The target was a carbohydrate-binding domain-containing protein from Eubacteriales.

Target sequence: MNIKIIDEKEQFAQCETFEITHLLWGTKAIPKTYGKIACWKEHGFLVEMICEEADPLRTYIKMNDPVSRDSGMEAFLGFWSEETPLYVNVEMNANGATLIQSGTERTDRTFFTEEQIRICQPQAVIEKNCWKICFFLPLELLEEIGGPIPQIAGTKIACNFYKVCEGGNAEQIHYASYSPVDVPEPDFHRPEFFETGELQ

Starting minibinder sequence: QKIEDMNPDQLESLAFEVYVAMVNAMTKAQKKEFKRLADAGDEQAMDDLLYEVFDEMGSDDQLMKDFMEEFLPLLRESMVWQFR

Modelled complex:
């Protein structure tokens, strides 16, 4: 994946789109789901994701609620090296309820505080036939978590992006990823299956 | 607000607040131990560990204390979900 370094926030509109196409664990289809990520030089990372889903399941409303039990979109981002499994997971539903954690595996998570989530400015917009999320990961906050992130061309980031619903009725349950996750049971916390994103 | 006045949705919301606080207070070793106990289905040992962590937190919040006494199974379910 190519991650553009931008000088002005407005350049985000010109960034390349990724699409979530890998159906997982018996999922037969998902609504078209895609997004963008950019390195906003000296500020941090911008992410936007869009799902062409009408009437998404959305029952959770609070920061750090278990939003994967709703129709959700997720970004898992390891900013530090391929050898360090440390990553941040951002998970949102269509209400804009936002869960953010950091750690090295599923059982090693630390939740962001509500203030840290507010600094990320998570937002959701619901339209008739789609819903959208956006958020910002400030460089200073990320560097407090895992150390320096060089914002230069050639810098490598590990990433995956997910479309999910773990709740509702059986027809609503689904799992999909940007990069394949080759494990027998549902588990998104697999940094060995993350894709390399390169800043450029 | 008193715990006896809460409806089921309010209790579920409180359970998630308590488990977020508990997870952030747990050491890496305690998180690994909880996962091991959950995989073994050892409910009593899970509850003992959750009480140990809660005691270590030193919370003054009476609502959290009342929740631990009355609704520990809801907290345990949230923790099992977290560590699945």
């Amino acid at each position: 994946m190519n991650i553009k370094i931008i000088d002005e926030k407005e350049q985000f509109a010109q960034c390349e789109t990724f699409e979530i196409t890998h159906l997982l664990w018996g999922t037969k289809a998902i609504p078209k789901t895609y997004g963008k990520i950019a390195c906003w030089k000296e500020h941090g990372f911008l992410v936007e994701m869009i799902c062409e889903e009408a009437d998404p399941l959305r029952t959770y409303i609070k920061m750090n609620d278990p939003v994967s039990r709703d129709s959700g979109m997720e970004a898992f981002l390891g900013f530090w090296s391929e050898e360090t499994p440390l990553y941040v997971n951002v998970e949102m539903n269509a209400n804009g309820a936002t869960l953010i954690q950091s750690g090295t595996e599923r059982t090693d998570r630390t939740f962001f505080t509500e203030e840290q989530i507010r600094i990320c400015q998570p937002q959701a917009v619901i339209e008739k036939n789609c819903w959208k999320i956006c958020f910002f990961l400030p460089l200073e906050l990320l560097e407090e978590i895992g150390g320096p992130i060089p914002q230069i061309a050639g810098t490598k980031i590990a990433c995956n992006f997910y479309k999910v619903c773990e709740g509702g009725n059986a027809e609503q349950i689904h799992y999909a990823s940007y990069s394949p996750v080759d494990v027998p049971e549902p588990d998104f916390h697999r940094p060995e299956f993350f894709e390399t994103g390169e800043l450029q | 607000q008193k715990i006896e006045d809460m409806n089921p949705d309010q209790l579920e919301s409180l359970a998630f607040e308590v488990y977020v606080a508990m997870v952030n207070a747990m050491t890496k070793a305690q998180k690994k131990e909880f996962k091991r106990l959950a995989d073994a289905g050892d409910e009593q040992a899970m509850d003992d560990l959750l009480y140990e962590v809660f005691d270590e937190m030193g919370s003054d919040d009476q609502l959290m204390k009342d929740f631990m006494e009355e609704f520990l199974p809801l907290l345990r379910e949230s923790m099992v979900w977290q560590f699945r």

All structures and binding effects here were computed rather than measured, so read each as a prediction.

The first candidate combined V23L and R84N. Val23, in the binder's first helix, had rested against the target's Phe111. Arg84, at the binder's tail, had formed a salt bridge with the target's Glu166 while lying against its like-charged Arg106. The result was a large predicted loss, and the starting design remained the incumbent, the best design so far. No reliable bound arrangement emerged, so the contacts could not show which substitution was responsible.

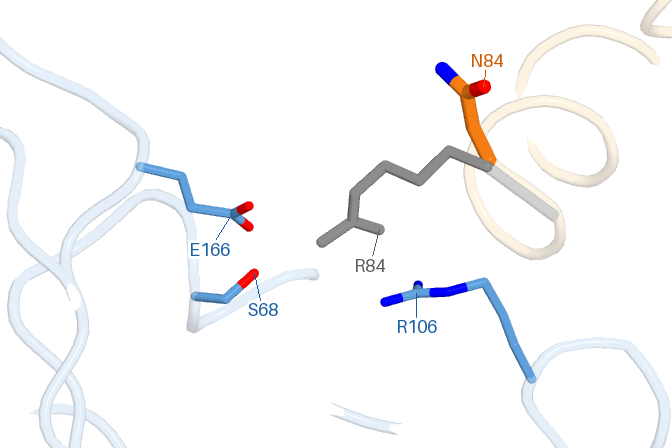
R84N near the target's Ser68, Arg106 and Glu166, with the old side chain in gray, the new one in orange and target residues in blue. These views use one predicted model apiece and draw its polar contacts as dashes; the text goes by what most predictions agree on, which may be fewer bonds.

N24Q and K28R were tried together. The binder's Asn24 had touched the target's Phe111 and hydrogen-bonded to its backbone, while Lys28, in the second helix, had leaned on the target's Asp108. This pair brought a large predicted loss. Gln24 kept both interactions and Arg28 made a salt bridge with Asp108, so the local contacts offered no explanation. Elsewhere, the binder's Phe16 reached the target's Asp65 and its Trp81 left the target's Arg69, perhaps because the larger side chains shifted the binder.

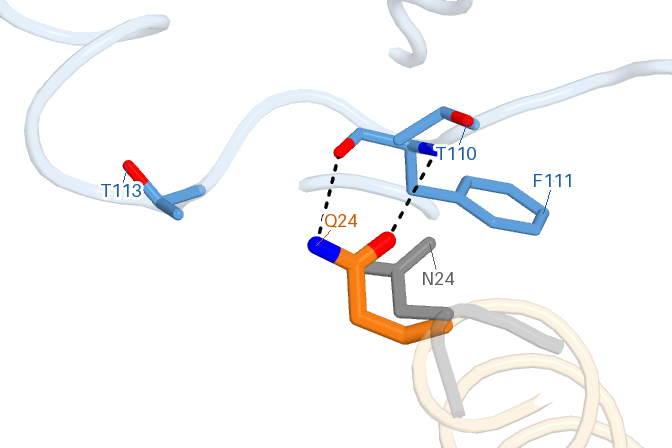
N24Q beside the target's Thr110, Phe111 and Thr113.

F83N replaced a phenylalanine in the binder's fourth helix that had sat against the target's Thr107. A predicted gain followed, and this candidate became the incumbent. Asn83 still touched Thr107, and a small amide may have suited that polar loop residue better than a large hydrophobic ring.

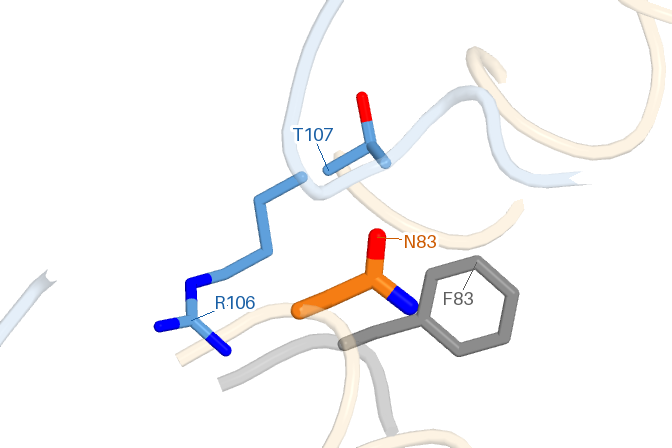
F83N with the target's Arg106 and Thr107.

K31N shortened a lysine in the binder's second helix that had hydrogen-bonded to the backbone of the target's Arg109. The predicted loss was large. Asn31 only grazed the target's Thr107, although the binder's Val23 now met Arg109. Asparagine can donate hydrogen bonds too, but it was probably too short to reach this backbone.

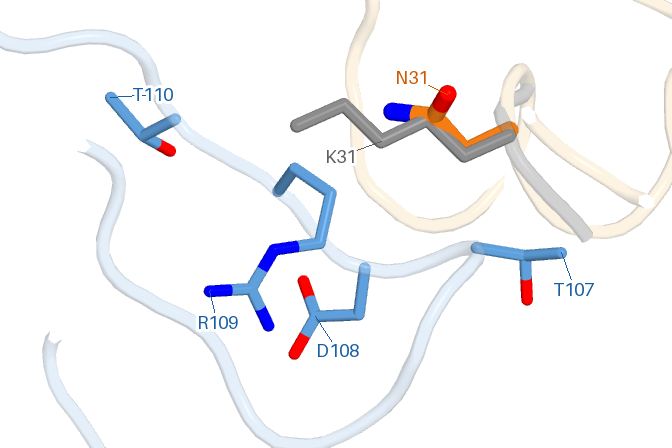
K31N alongside the target's Thr107, Asp108, Arg109 and Thr110.

The next candidate carried E17R, at a first-helix glutamate that had formed a salt bridge with the target's Lys62. It showed a large predicted loss against the incumbent. Arg17 found no lasting partner on the target. Reversing the charge removed an attraction and probably introduced repulsion from the lysine.

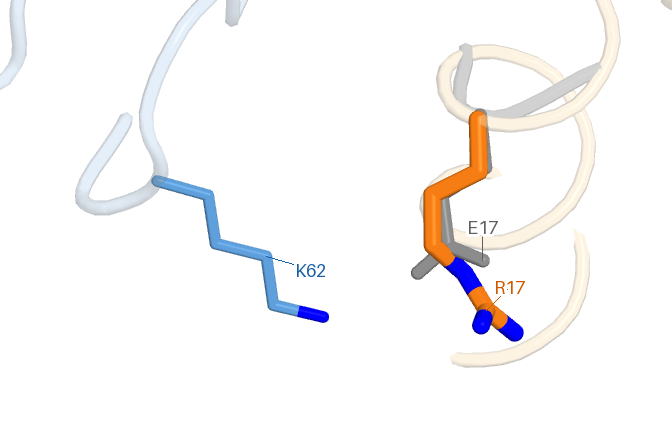
E17R and the target's Lys62.

K31W returned to the binder lysine that bonded to the backbone of the target's Arg109. It produced a large predicted loss, and the binder could no longer be placed on the target with confidence. Together with K31N, this suggested a need for lysine's flexible reach and charged tip, which neither a short amide nor a rigid ring supplied.

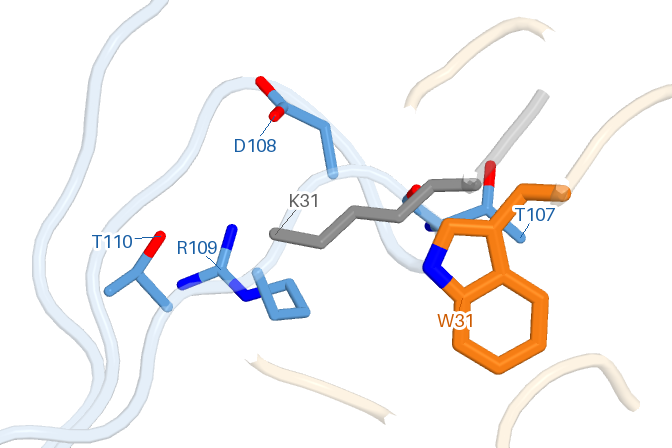
K31W with the target's Thr107, Asp108, Arg109 and Thr110.

E12R changed a glutamate in the binder's first helix that had only brushed the target's Tyr60. The outcome was a large predicted loss. Arg12 made no consistent contact with the target, and losing so faint a touch hardly explained the effect. Longer-range electrostatics or the stability of the binder itself may have mattered.

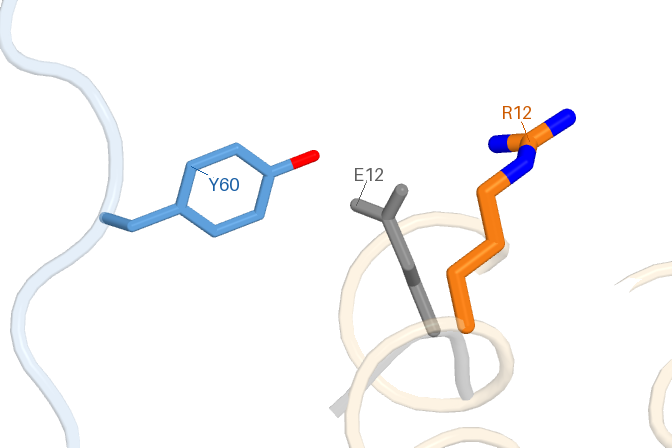
E12R shown with the target's Tyr60.

V23Q and N83L altered the binder's valine against the target's Phe111 and its asparagine against the target's Thr107. Together they gave a large predicted loss. Both contacts survived, and Gln23 even added a hydrogen bond to the backbone of the target's Arg109. A polar amide may have been costly beside the aromatic ring, or leucine may have undone the benefit of a polar residue at position 83, but the two effects could not be separated.

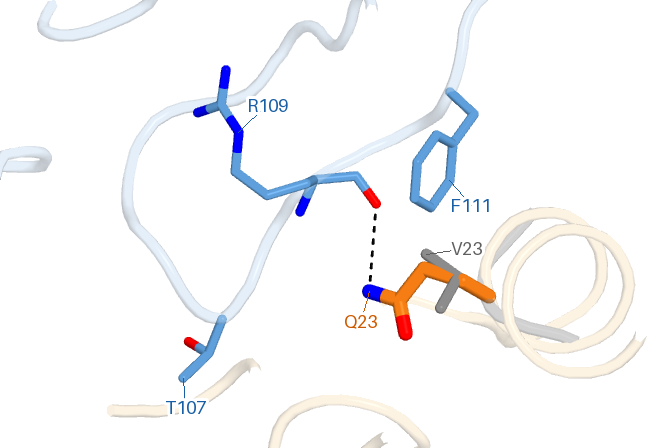
V23Q among the target's Thr107, Arg109 and Phe111.

E12D kept the charge of the binder's Glu12, which lightly touched the target's Tyr60, but shortened the side chain by one carbon. There was a predicted loss, smaller than with arginine. Asp12 had no stable target contact, while the binder's Phe16 picked up the target's Asn64 and Asp65. The two substitutions at position 12 hinted that both charge and length counted, though the contacts did not show why.

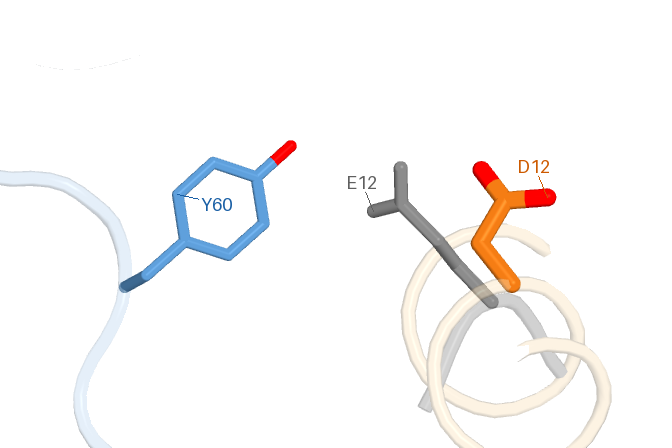
E12D shown with the target's Tyr60.

Q82W put a bulky ring in the binder's fourth helix, where glutamine had skimmed the target's Arg106 and Arg109. A large predicted loss resulted. Trp82 lay against the target's Pro66 and Arg69, and the binder's Phe16 and Arg84 added contacts, but its Asn83 parted from the target's Thr107. The ring may have pushed the helix end out of a better position; new contacts alone did not guarantee a predicted gain.

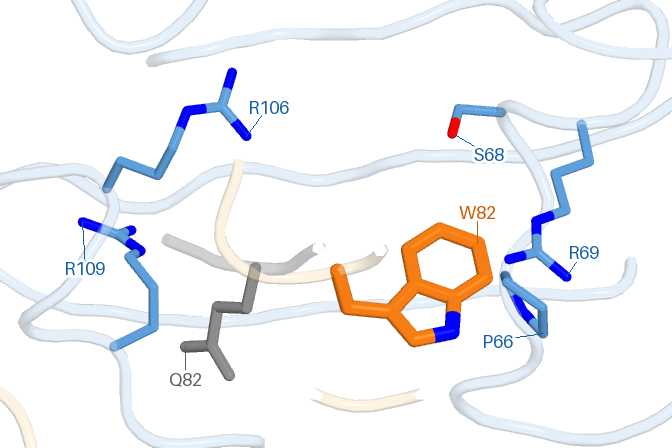
Q82W with the target's Pro66, Ser68, Arg69, Arg106 and Arg109.

S13A and K28M came as a pair. The binder's Ser13, in the first helix, had hydrogen-bonded to the target's Lys62, and its Lys28 had rested on the target's Asp108. The candidate suffered a large predicted loss. Ala13 held no steady contact, whereas Met28 stayed against Asp108, joined by the binder's Lys31. Removing the hydroxyl, removing a positive charge beside aspartate, or both could have been responsible.

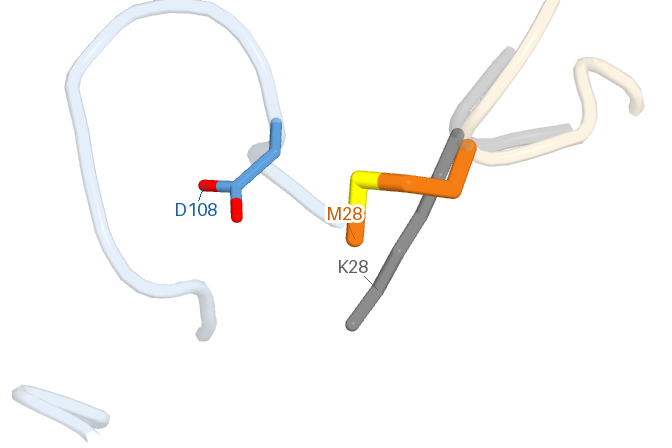
K28M next to the target's Asp108.

F16L was combined with Q82D. Phe16, in the binder's first helix, had lain against the target's Pro66, and Gln82 had made only glancing contact with the target's Arg106 and Arg109. This yielded a predicted gain, and both substitutions joined F83N in the incumbent. Leu16 settled against the target's Lys62, Asn64 and Asp65, the binder's Ser13 packed against that lysine, and Asp82 hydrogen-bonded through its backbone to Arg106. Leucine may have fitted the loop better, and an acid may have suited the nearby arginines, but neither was tested alone.

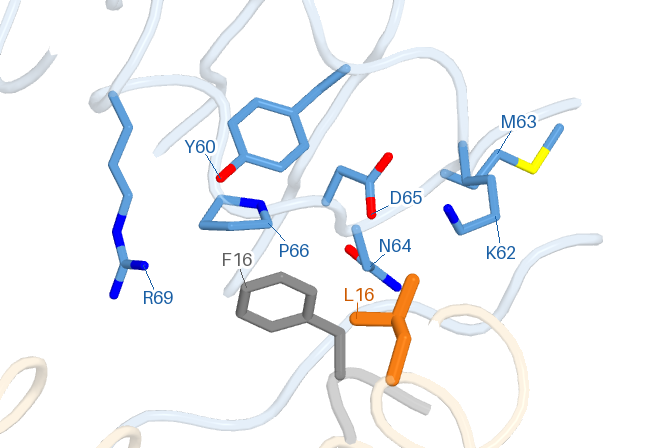
F16L among the target's Tyr60, Lys62, Asn64, Asp65 and Pro66.

S13Y and L16K changed the binder's serine against the target's Lys62 and its leucine against the target's Lys62, Asn64 and Asp65. The combination led to a large predicted loss. Tyr13 stayed on Lys62, and Lys16 gained a salt bridge with Asp65 and a hydrogen bond to the backbone of the target's Met63. However, the binder's Asp82 and Arg84 lost their respective bonds to the target's Arg106 and Glu166. The local additions may have come at the expense of the binder's tail.

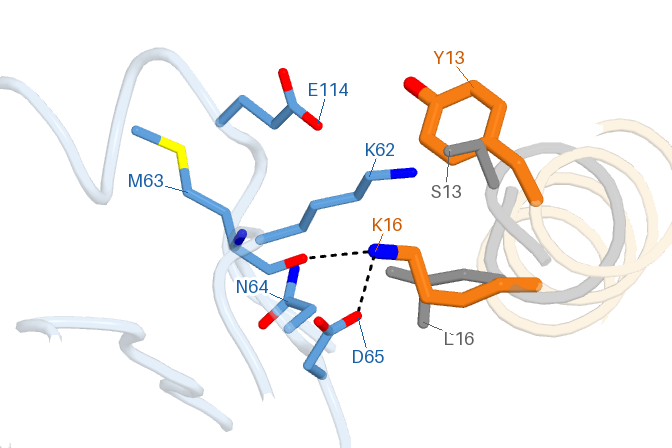
L16K and S13Y with the target's Lys62, Met63, Asn64, Asp65 and Glu114.

Y19R exchanged a tyrosine in the binder's first helix that had pressed on the target's Phe111. It earned a predicted gain and was carried forward. Arg19 kept that contact and added a hydrogen bond to the backbone of the target's Asn64. The binder's Leu16 traded the target's Lys62 and Asn64 for Tyr60 and Pro66, its Ser13 stopped packing against Lys62, and its Trp81 met the target's Arg69. Arginine probably served two purposes, with its long side chain covering the ring and its polar tip reaching the loop.

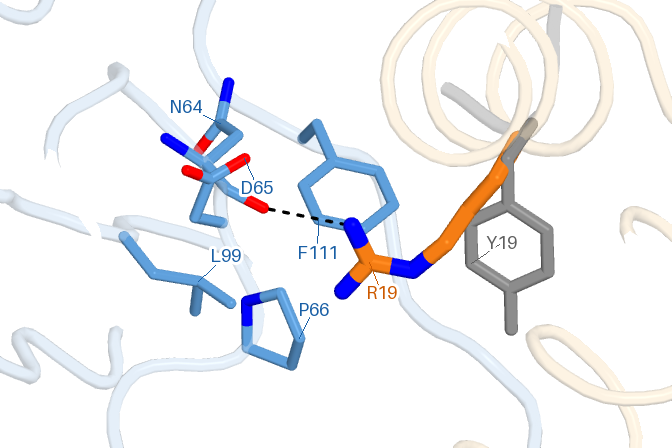
Y19R amid the target's Asn64, Asp65, Pro66, Leu99 and Phe111.

W81H and D82T changed neighbors in the binder's fourth helix. Trp81 had spanned the target's Pro66, Arg69 and Glu166, while Asp82 by now only grazed the target's Arg106 and Phe111. A predicted loss left the incumbent in place. His81 retained only Arg69, Thr82 leaned on Phe111, and the binder's Arg84 exchanged its close like-charge approach to Arg106 for a backbone hydrogen bond. The smaller ring's reduced coverage was a plausible cause, though removing the acid may also have contributed.

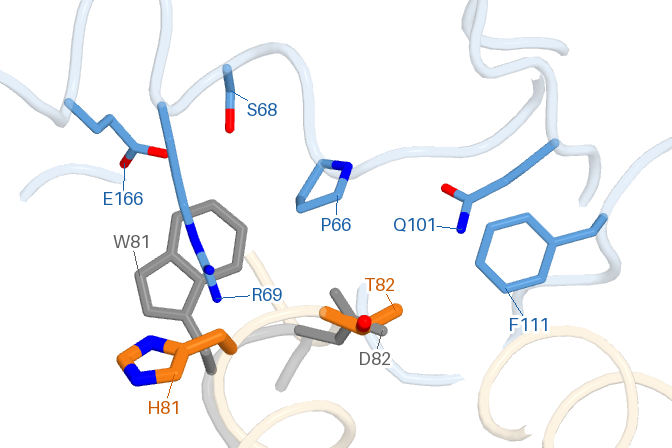
W81H and D82T with the target's Pro66, Ser68, Arg69, Gln101, Phe111 and Glu166.

The best design overall carried F16L, Y19R, Q82D and F83N. It showed a large predicted gain over the start, with a confidently modeled interface.

Final sequence: QKIEDMNPDQLESLALEVRVAMVNAMTKAQKKEFKRLADAGDEQAMDDLLYEVFDEMGSDDQLMKDFMEEFLPLLRESMVWDNR

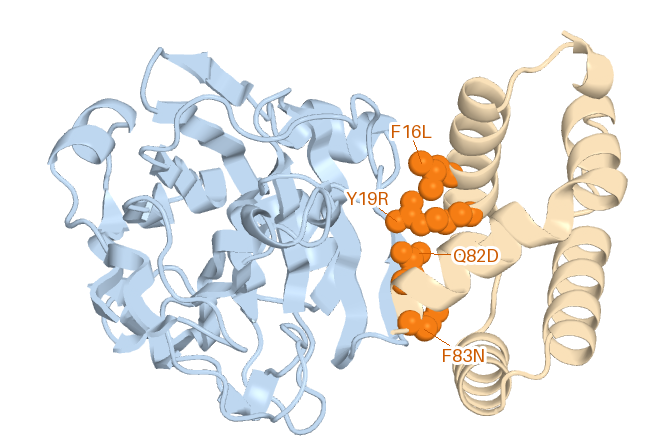
The whole final complex, with the target in pale blue, the binder in pale orange and side chains that differ from the start as orange spheres.

The predictions favored a binder whose first helix surrounded the target's Phe111 with Arg19, the compact hydrophobic Val20 and Val23, and Asn24. They also favored hydrogen-bond donors able to reach the target's backbone: Arg19 to Asn64, Asn24 to Phe111 and Lys31 to Arg109. The target's Lys62 was served by the binder's small hydroxyl at Ser13 and acid at Glu17, and its Tyr60 and Pro66 by the medium-sized hydrophobic Leu16. The binder's Lys28 and Arg84 supplied positive partners for the target's Asp108 and Glu166, its Lys35 rested on the target's Thr107, and its broad Trp81 ring covered the target's Pro66, Arg69 and Glu166. At the binder's margins, the preference was for glutamate at 12 and small polar residues at 82 and 83.

The predictions argued against reversing the charge at binder positions 12 or 17, putting a short or aromatic residue at 31, and placing tryptophan at 82. Larger side chains at 23, lysine at 16 and the replacements tried at 13, 24, 28, 81 and 84 also accompanied predicted losses, but only in paired substitutions, which left their individual effects uncertain.